A binder for this protein-serine/threonine phosphatase, from a viral metagenome, faces a chemically mixed surface. Aromatic and aliphatic side chains lie beside arginines and exposed backbone, so covering the oily parts risks taking water away from polar groups that then need new partners.

The target sequence is: MSTPAWVYPNICLGAGASLTPFFVATNRVTHVINCAYRENSPAWFQQTHPSRYAQLDAHDDVRVKILDWYPAFETAMRTFLRAPNAVVFVHCQAGINRSAFLLLYFMCKNFGLDFPTLLAAVRKQRPQICQNLAFMQEVTEALKAPKAPKAST

The starting design, a 67-residue helical minibinder, is: DFKEYNLSILKKMLKKNRKKLSPKVYNELMDRFKKVEKNDDDSSTFEELREVFSLFFRHLFSKDDDN

The predicted pose of the binder on its target:
């Protein structure tokens, strides 16, 4: 079983298989964002806590743009993080591409973090993340767009 | 180092979003941040950081859509 990565102390990235009752109870996980398909998430959490589960159905394919699913990801994450003591587990099937790129993009976009630096830090816990080169190029280009506040008159 | 990395990020996020937080909330978060900075017990540091990040995100993303 591959090791989940704590990107923030209250936001965890991993494979769908890590979502066990023991994992949830031990880490006090409150919400789940499944970036992949229904079959990639153990059913027990969604059946027990349907209002704290989100499913994005993102594809892991060189021909798709992962950021097409980002608006749904951002909505789910912002909604879940408003809950008291929220601990969000973010996953796809293997916790390598879809969930990793969406989560790291969220952090860079919202907090101005440097993506290569953040990626290197998260890879210390989960070395295998972000291997889809098409997603890497897409995310990197999207973050190069000017994001600095423009001076108003 | 996980502690130093998360403290650096949390400090930047608190300062960048100071205007979105009331002065009272900002000061409470900074006080909690300073307590975590001084804590040498690595096992309790993760839990303390979790609480500060959770409180920060709750206030930052909190919208009262109704009353």
């Amino acid at each position: 079983m591959s090791t989940p990565a704590w990107v923030y102390p209250n936001i965890c990235l991993g494979a769908g298989a890590s979502l066990t009752p023991f994992f949830v109870a031990t880490n006090r996980v409150t919400h789940v964002i499944n970036c992949a398909y229904r079959e990639n998430s153990p059913a027990w959490f969604q059946q027990t806590h349907p209002s704290r589960y989100a499913q994005l159905d993102a594809h892991d394919d060189v021909r798709v743009k992962i950021l097409d699913w980002y608006p749904a990801f951002e909505t789910a994450m912002r909604t879940f993080l408003r809950a008291p003591n929220a601990v969000v587990f973010v996953h796809c099937q293997a916790g390598i591409n879809r969930s990793a790129f969406l989560l790291l993009y969220f952090m860079c976009k919202n907090f101005g973090l440097d993506f290569p630096t953040l990626l290197a830090a998260v890879r210390k816990q989960r070395p295998q993340i972000c291997q889809n080169l098409a997603f890497m190029q897409e995310v990197t280009e999207a973050l190069k767009a000017p994001k600095a506040p423009k001076a108003s008159t | 180092d996980f502690k130093e990395y998360n403290l650096s990020i949390l400090k930047k996020m608190l300062k960048k979003n100071r205007k979105k937080l009331s002065p009272k909330v900002y000061n409470e978060l900074m006080d909690r941040f300073k307590k975590v900075e001084k804590n040498d017990d690595d096992s309790s540091t993760f839990e303390e950081l979790r609480e500060v990040f959770s409180l920060f995100f709750r206030h930052l993303f909190s919208k009262d859509d109704d009353n």

Every structure here, and every verdict on whether binding rises, falls or holds, is computed rather than measured. Each variant is made from and compared with the working design, meaning the best so far. Mutations are always in the binder, and target residues are identified as such.

Is it fair to say that the L10T, S54Q, F61W, D64E variant outperforms the starting design? Yes, it is predicted to bind better. In helix 1, L10 has no steady partner, whereas T10 hydrogen-bonds to target Y8. In helix 3, Q54 shifts a hydrogen bond from the backbone of target A86 to that of A83, and W61 keeps the phenylalanine's contacts with target R78 and F106 but loses those with target L81 and R82. In the tail, E64 forms a salt bridge with target R78 that the shorter aspartate lacks. The new polar pairings may explain the gain, though none is tested alone. All four mutations enter the working design.

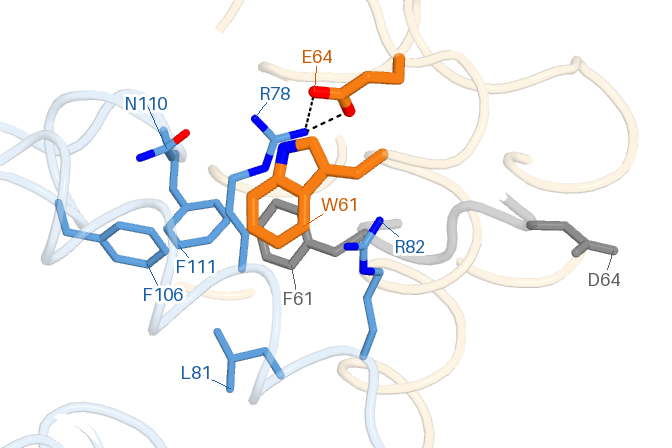
F61W and D64E near target R78, L81, R82 and F106, with old side chains gray, new ones orange and target residues blue. Dashes in these pictures mark polar contacts in a single prediction; the text counts only contacts that most of the models share.

Does K16L with L60Q sacrifice binding strength? Yes, predicted strength falls. In helix 1, K16 lies against target F111 and G112, and leucine retains only the glycine contact. In helix 3, Q60 trades a glancing contact with target F111 for a hydrogen bond to the backbone of target N110. Less nonpolar cover for that ring may be the cost, and the pair is dropped.

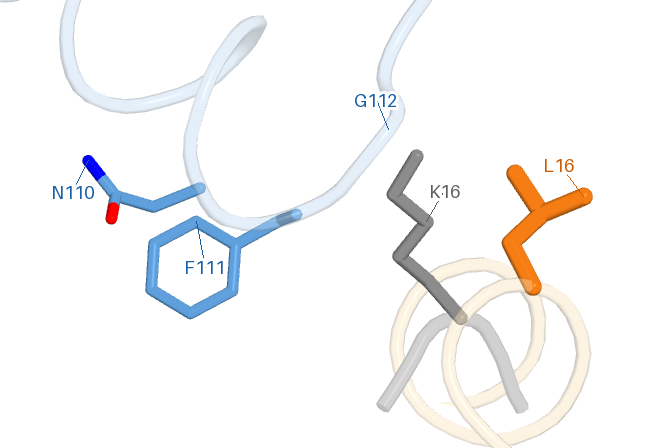
K16L beside target N110, F111 and G112.

Does the Y5F, L60F, W61Q, N67D variant bind more tightly or more loosely than the working design? More loosely, by prediction. In helix 1, F5 stays against target L118 and A121 but loses the tyrosine's hydrogen bond and packing with target V7. F60 only grazes target R78, and position 67 remains unengaged. Q61 hydrogen-bonds to target R78 but gives up the tryptophan's contact with target F106. Losing that aromatic partnership is a plausible cause, although it is not isolated. Nothing is kept.

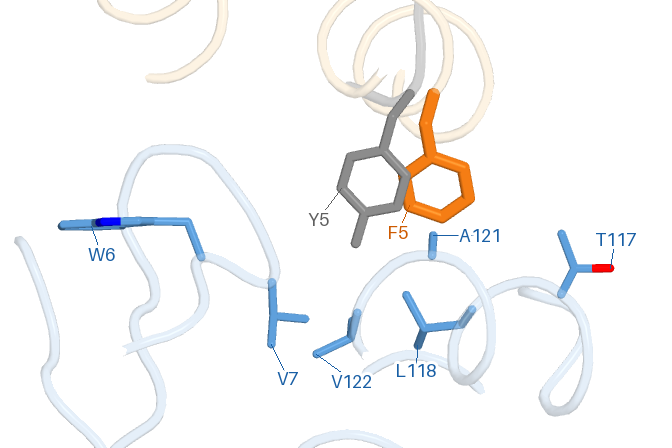
Y5F among target V7, L118 and A121.

I9W, N17V and F46H together: good idea or bad idea for binding? Bad idea; predicted binding drops sharply, and the variant is discarded. In the working design, I9 sits between target Y8 and L113, N17 hydrogen-bonds to the backbone of target N110, and F46 rests against target W6 and P9. The variant cannot be placed reliably, so its contacts are unknown. Tryptophan may be too bulky at position 9, and valine cannot offer a side-chain hydrogen bond.

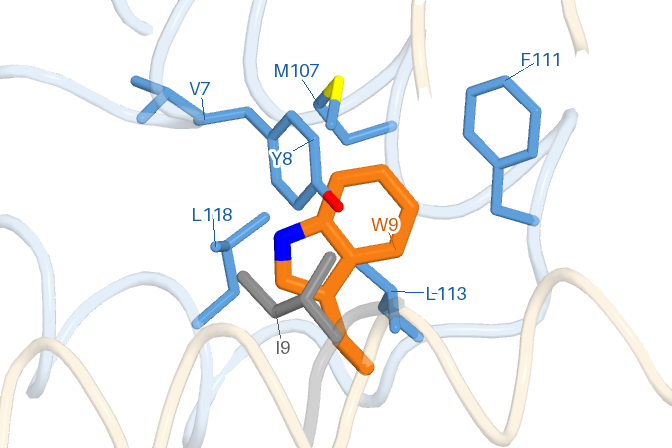
I9W with target Y8, F111 and L113.

Is the E47R, F53D, F56Y, F57N variant a gain or a loss? Seemingly a large loss in computed binding. These helix 3 mutations remove the acid that pairs with target R28 and alter phenylalanines that together cover target Y8, L81 and F111. No trustworthy arrangement of the complex emerges. Burying aspartate and asparagine against such an oily patch is likely to be costly, since both interact well with water. The working design stands.

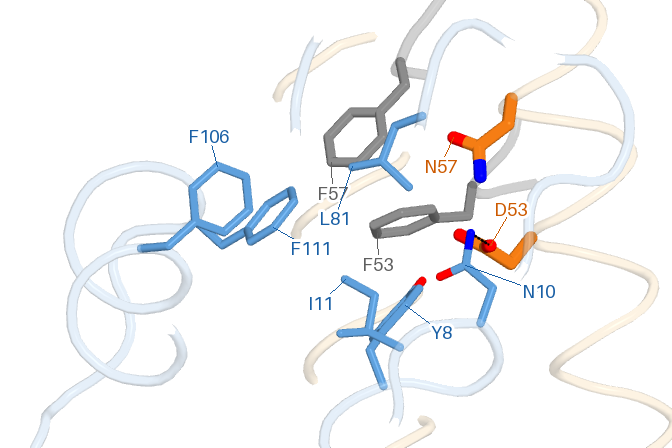
F53D and F57N with target Y8, L81 and F111.

What should K12R, M13S, K16Q and F56K do to target engagement? The prediction is much weaker engagement. Beforehand, K12 touches target L113, while M13, K16 and F56 all meet target F111. Afterwards, the binder's position is too uncertain to read contacts from. A small polar serine and a charged lysine probably make poor substitutes for hydrophobic groups around that ring. These mutations are left behind.

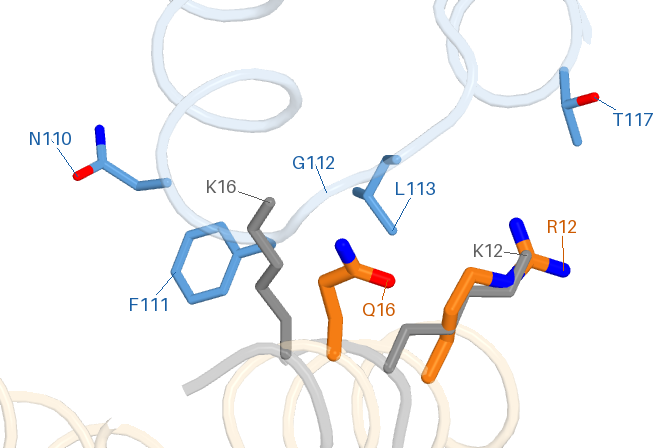
K16Q and K12R near target F111, G112 and L113.

Can we say that the F53W, Q54H, E64D variant outperforms the working design? No, it is predicted to underperform and is set aside. W53 still meets target Y8 and N10 but loses target I11 and L81. H54 moves its hydrogen bond from the backbone of target A83 to that of A86, and the shorter D64 merely brushes target R78 in place of a salt bridge. Both ring fit and the acid's reach could matter here.

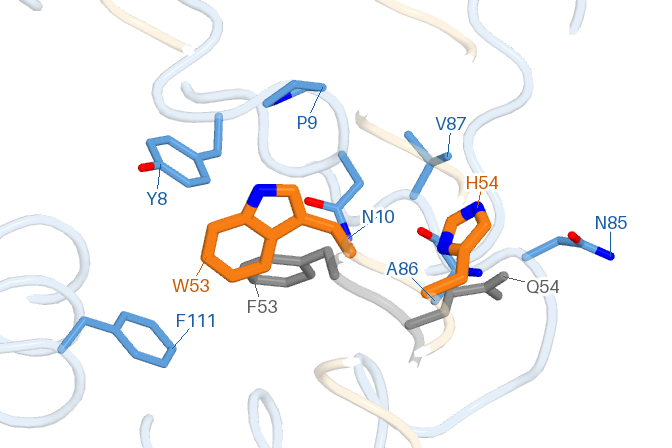
F53W and Q54H with target Y8, N10, N85 and A86.

Do F46L, E47K, F56M and L60F sacrifice binding strength? No, modelled strength is about the same. L46 keeps target P9 while releasing target W6, and K47 loses the salt bridge to target R28. M56 maintains contact with target F111, and the light touch from position 60 moves to target N110. The salt bridge thus appears dispensable, at least in this combination. With no gain, the working design is unchanged.

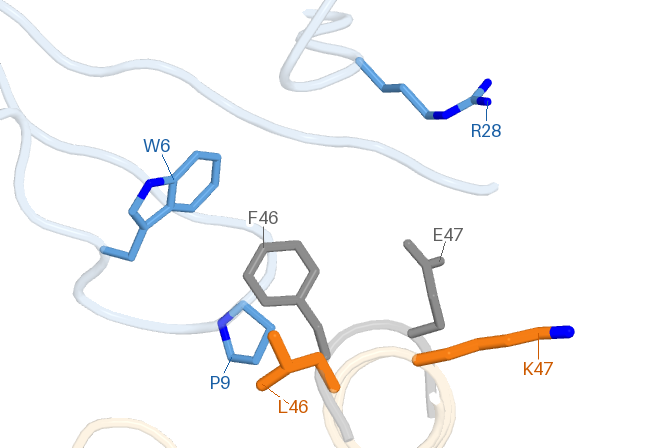
F46L and E47K near target W6, P9 and R28.

Does the N6H, K12E, F46A variant hold the target more tightly or more loosely? Far more tightly, according to the prediction. In helix 1, N6 touches only target P9, whereas H6 also lies against target Y8 and hydrogen-bonds to the backbone of target W6. Histidine's flat, polar ring suits both jobs. E12 touches target L113 as the lysine does, while A46 gives up most of the phenylalanine's contact with target W6 and P9. H6 is a tempting explanation, but the credit belongs to the set, and all three are carried forward.

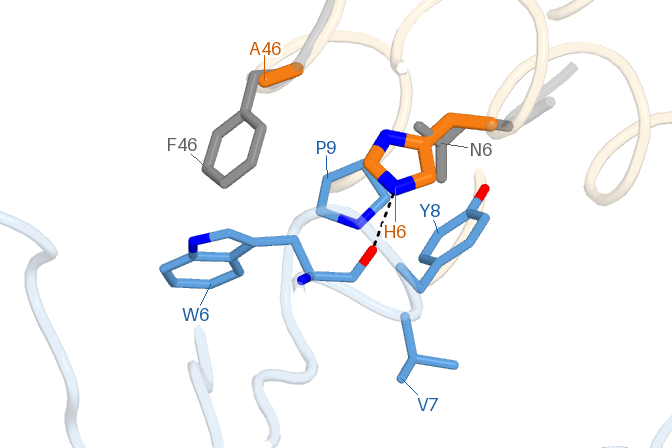
N6H and F46A beside target W6, Y8 and P9.

How about F2I, E12K, K19A and F56H: good or bad for binding? Bad; computed affinity drops. Near the N-terminus, I2 keeps the contact with target Q125. K12 likewise keeps target L113, and position 19 has no steady partner either way. H56, however, loses the phenylalanine's contact with target F111. Its greater polarity may be responsible, though the charge reversal at position 12 could also contribute. None is retained.

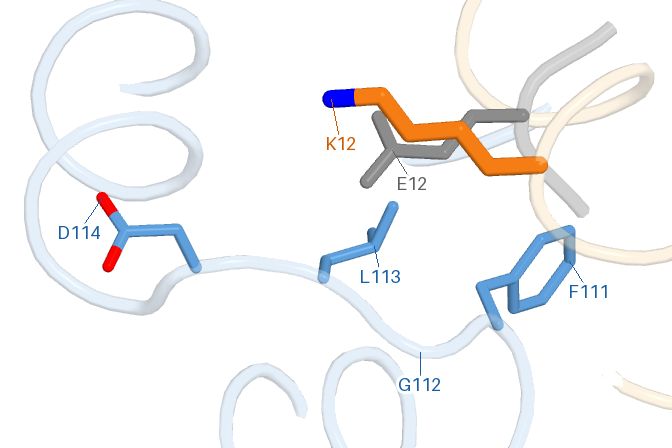
E12K near target G112, L113 and D114.

Would you call Y5M with F57I a gain or a loss? Seemingly a gain in predicted binding. M5 gives up the hydrogen bond to target V7 and the contact with target L118, settling against target V7, A121 and V122. I57 keeps target L81 and F111 while shedding the phenylalanine's contacts with target R78 and R82. Elsewhere, F2 gains target W6 and I9 regains target L113. The slimmer side chains may let the helices seat better. Both join the working design.

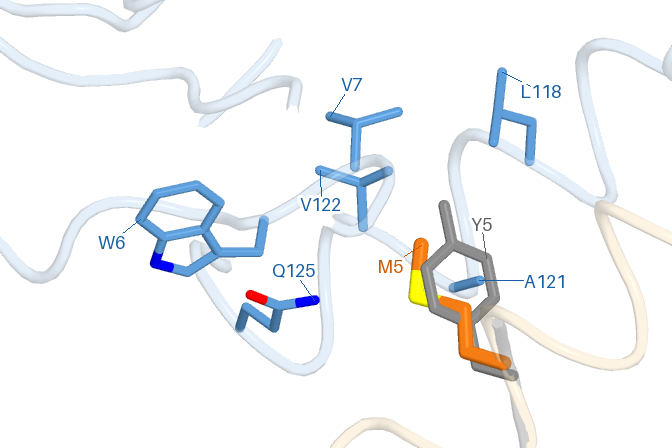
Y5M among target V7, L118, A121 and V122.

What follows for target engagement from N39E, S62D and K63A? Probably no change, the computation suggests. All three lie in loops and start without steady target contacts. D62 gains a salt bridge with target R82, but water may compete well for such a peripheral pairing. The variant is not adopted.

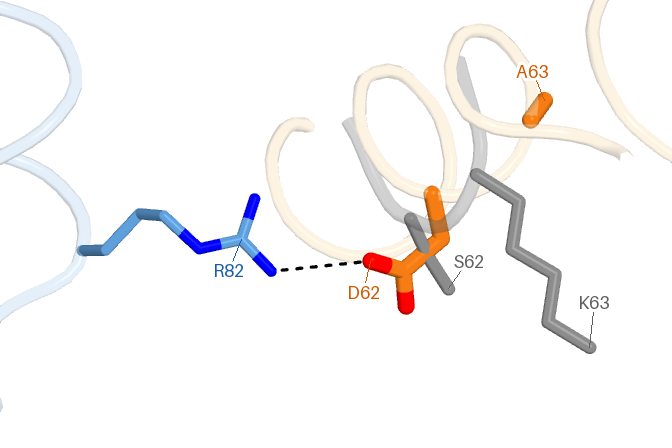
S62D and K63A with target R82.

Is it accurate to say that the M5F, N17T, K35A, S43G variant outperforms the working design? No, predicted performance is on par, so nothing changes. F5 keeps target V7 and A121 and exchanges target V122 for L118, suggesting room for different hydrophobic shapes. T17 rests against target F111 instead of hydrogen-bonding to its backbone. Positions 35 and 43 stay out of the interface.

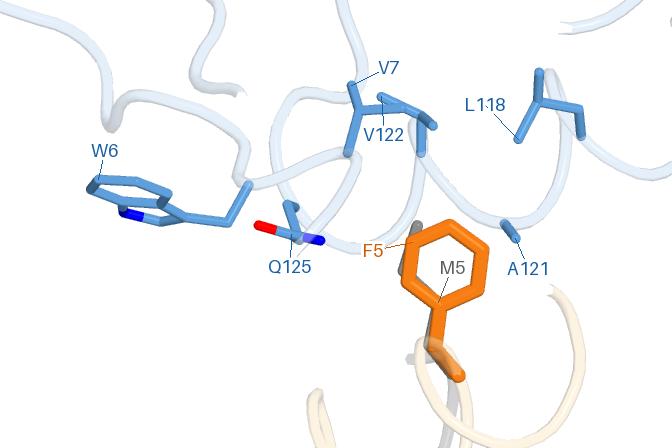
M5F with target V7, L118, A121 and V122.

Is binding strength sacrificed by N17T, F56L and K63A? No, it is expected to be preserved. T17 again replaces a hydrogen bond with packing, L56 takes over the phenylalanine's contact with target F111, and position 63 remains free. Position 56 apparently does not need an aromatic ring. The working design stays as it is.

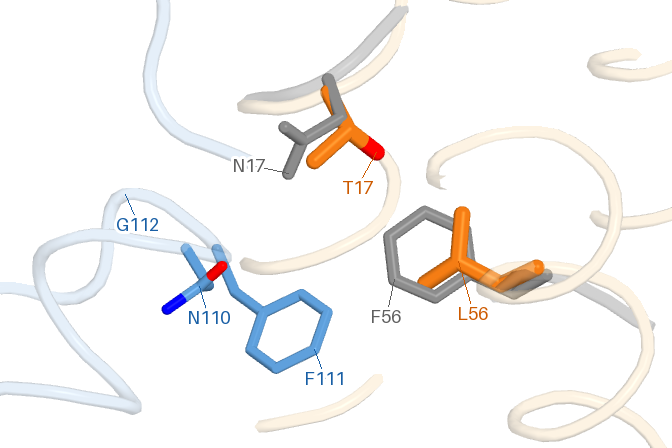
N17T and F56L beside target N110, F111 and G112.

Will the D31S, V36A variant bind more tightly or more loosely? Neither; it is predicted to bind about as well. Both positions are in helix 2 and have no lasting target contact before or after, which fits the outcome. Neither mutation is kept.

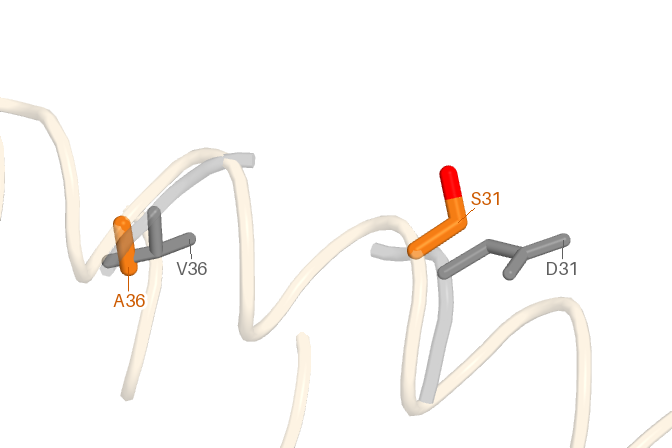
D31S and V36A, with no target residue close enough to draw.

N17T with R50V: good idea or bad idea? Neither, really, as modelled binding holds steady. In helix 3, V50 remains against target P9 and N10 but loses the arginine's hydrogen bond to the backbone of target P9. T17 makes the same exchange as before at target F111. These hydrogen bonds seem replaceable, but the variant is not carried forward.

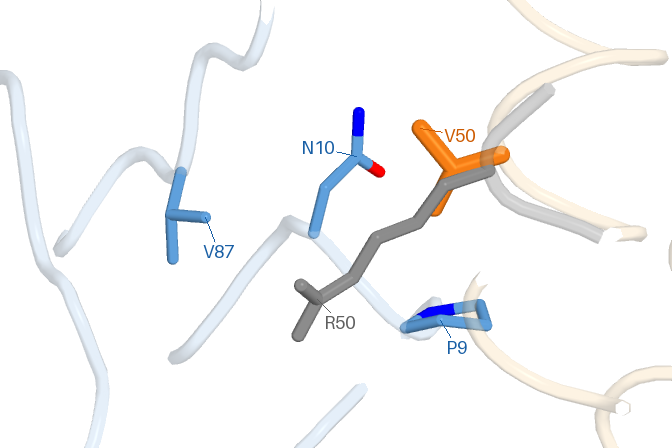
R50V near target P9, N10 and V87.

Do K38A, S43G and R50V amount to a gain or a loss? Seemingly a wash for predicted binding. Position 38 in helix 2 and position 43 in helix 3 have no steady partners in either form. V50 again preserves packing against target P9 and N10 without the hydrogen bond. The working design is retained.

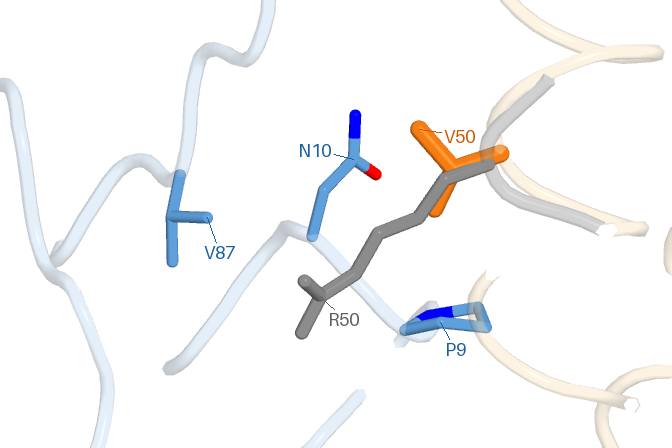
R50V alongside target P9, N10 and V87.

The best design overall is the one completed by Y5M and F57I, which also carries N6H, T10 from L10T, K12E, F46A, S54Q, F61W and D64E. It is predicted to bind far better than the start, and its interface is modelled with confidence.

Its sequence is: DFKEMHLSITKEMLKKNRKKLSPKVYNELMDRFKKVEKNDDDSSTAEELREVFQLFIRHLWSKEDDN

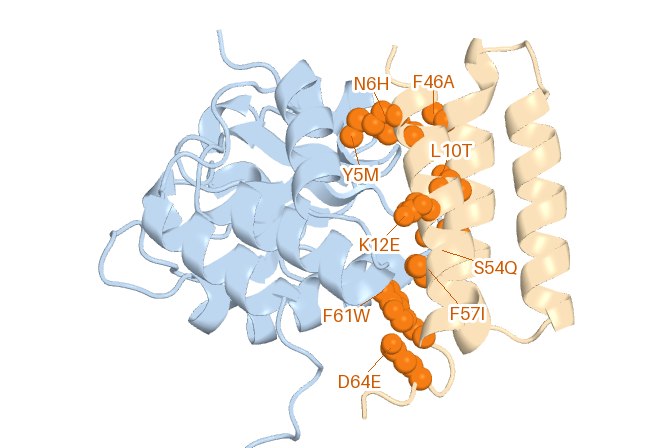
The whole final complex, with the target pale blue, the binder pale orange and side chains that differ from the start as orange spheres.

The predictions favor a binder whose first and third helices cover target Y8, L81, F111 and L113 with nonpolar side chains. I9, M13, F53 and I57 supply much of that cover, with W61 reaching target F106. Position 56 accepts phenylalanine, methionine or leucine, and position 5 accepts methionine or phenylalanine against target V7 and A121. Around this core, the favored polar groups are H6 at the backbone of target W6, T10 at target Y8, Q54 at the backbone of target L81 in the final model, and a glutamate at position 64 long enough to reach target R78. Each arrives with other mutations, so its individual worth is an inference.

The predictions argue against polar or charged replacements at positions 13, 53, 56, 57 and 61, and against tryptophan at 9 or 53, again on the evidence of combined changes. They show little response to the mutations in helix 2 or to salt bridges from positions 47 and 62. Above all, they favor well-fitted hydrophobic cover, edged with polar side chains that can reach their partners.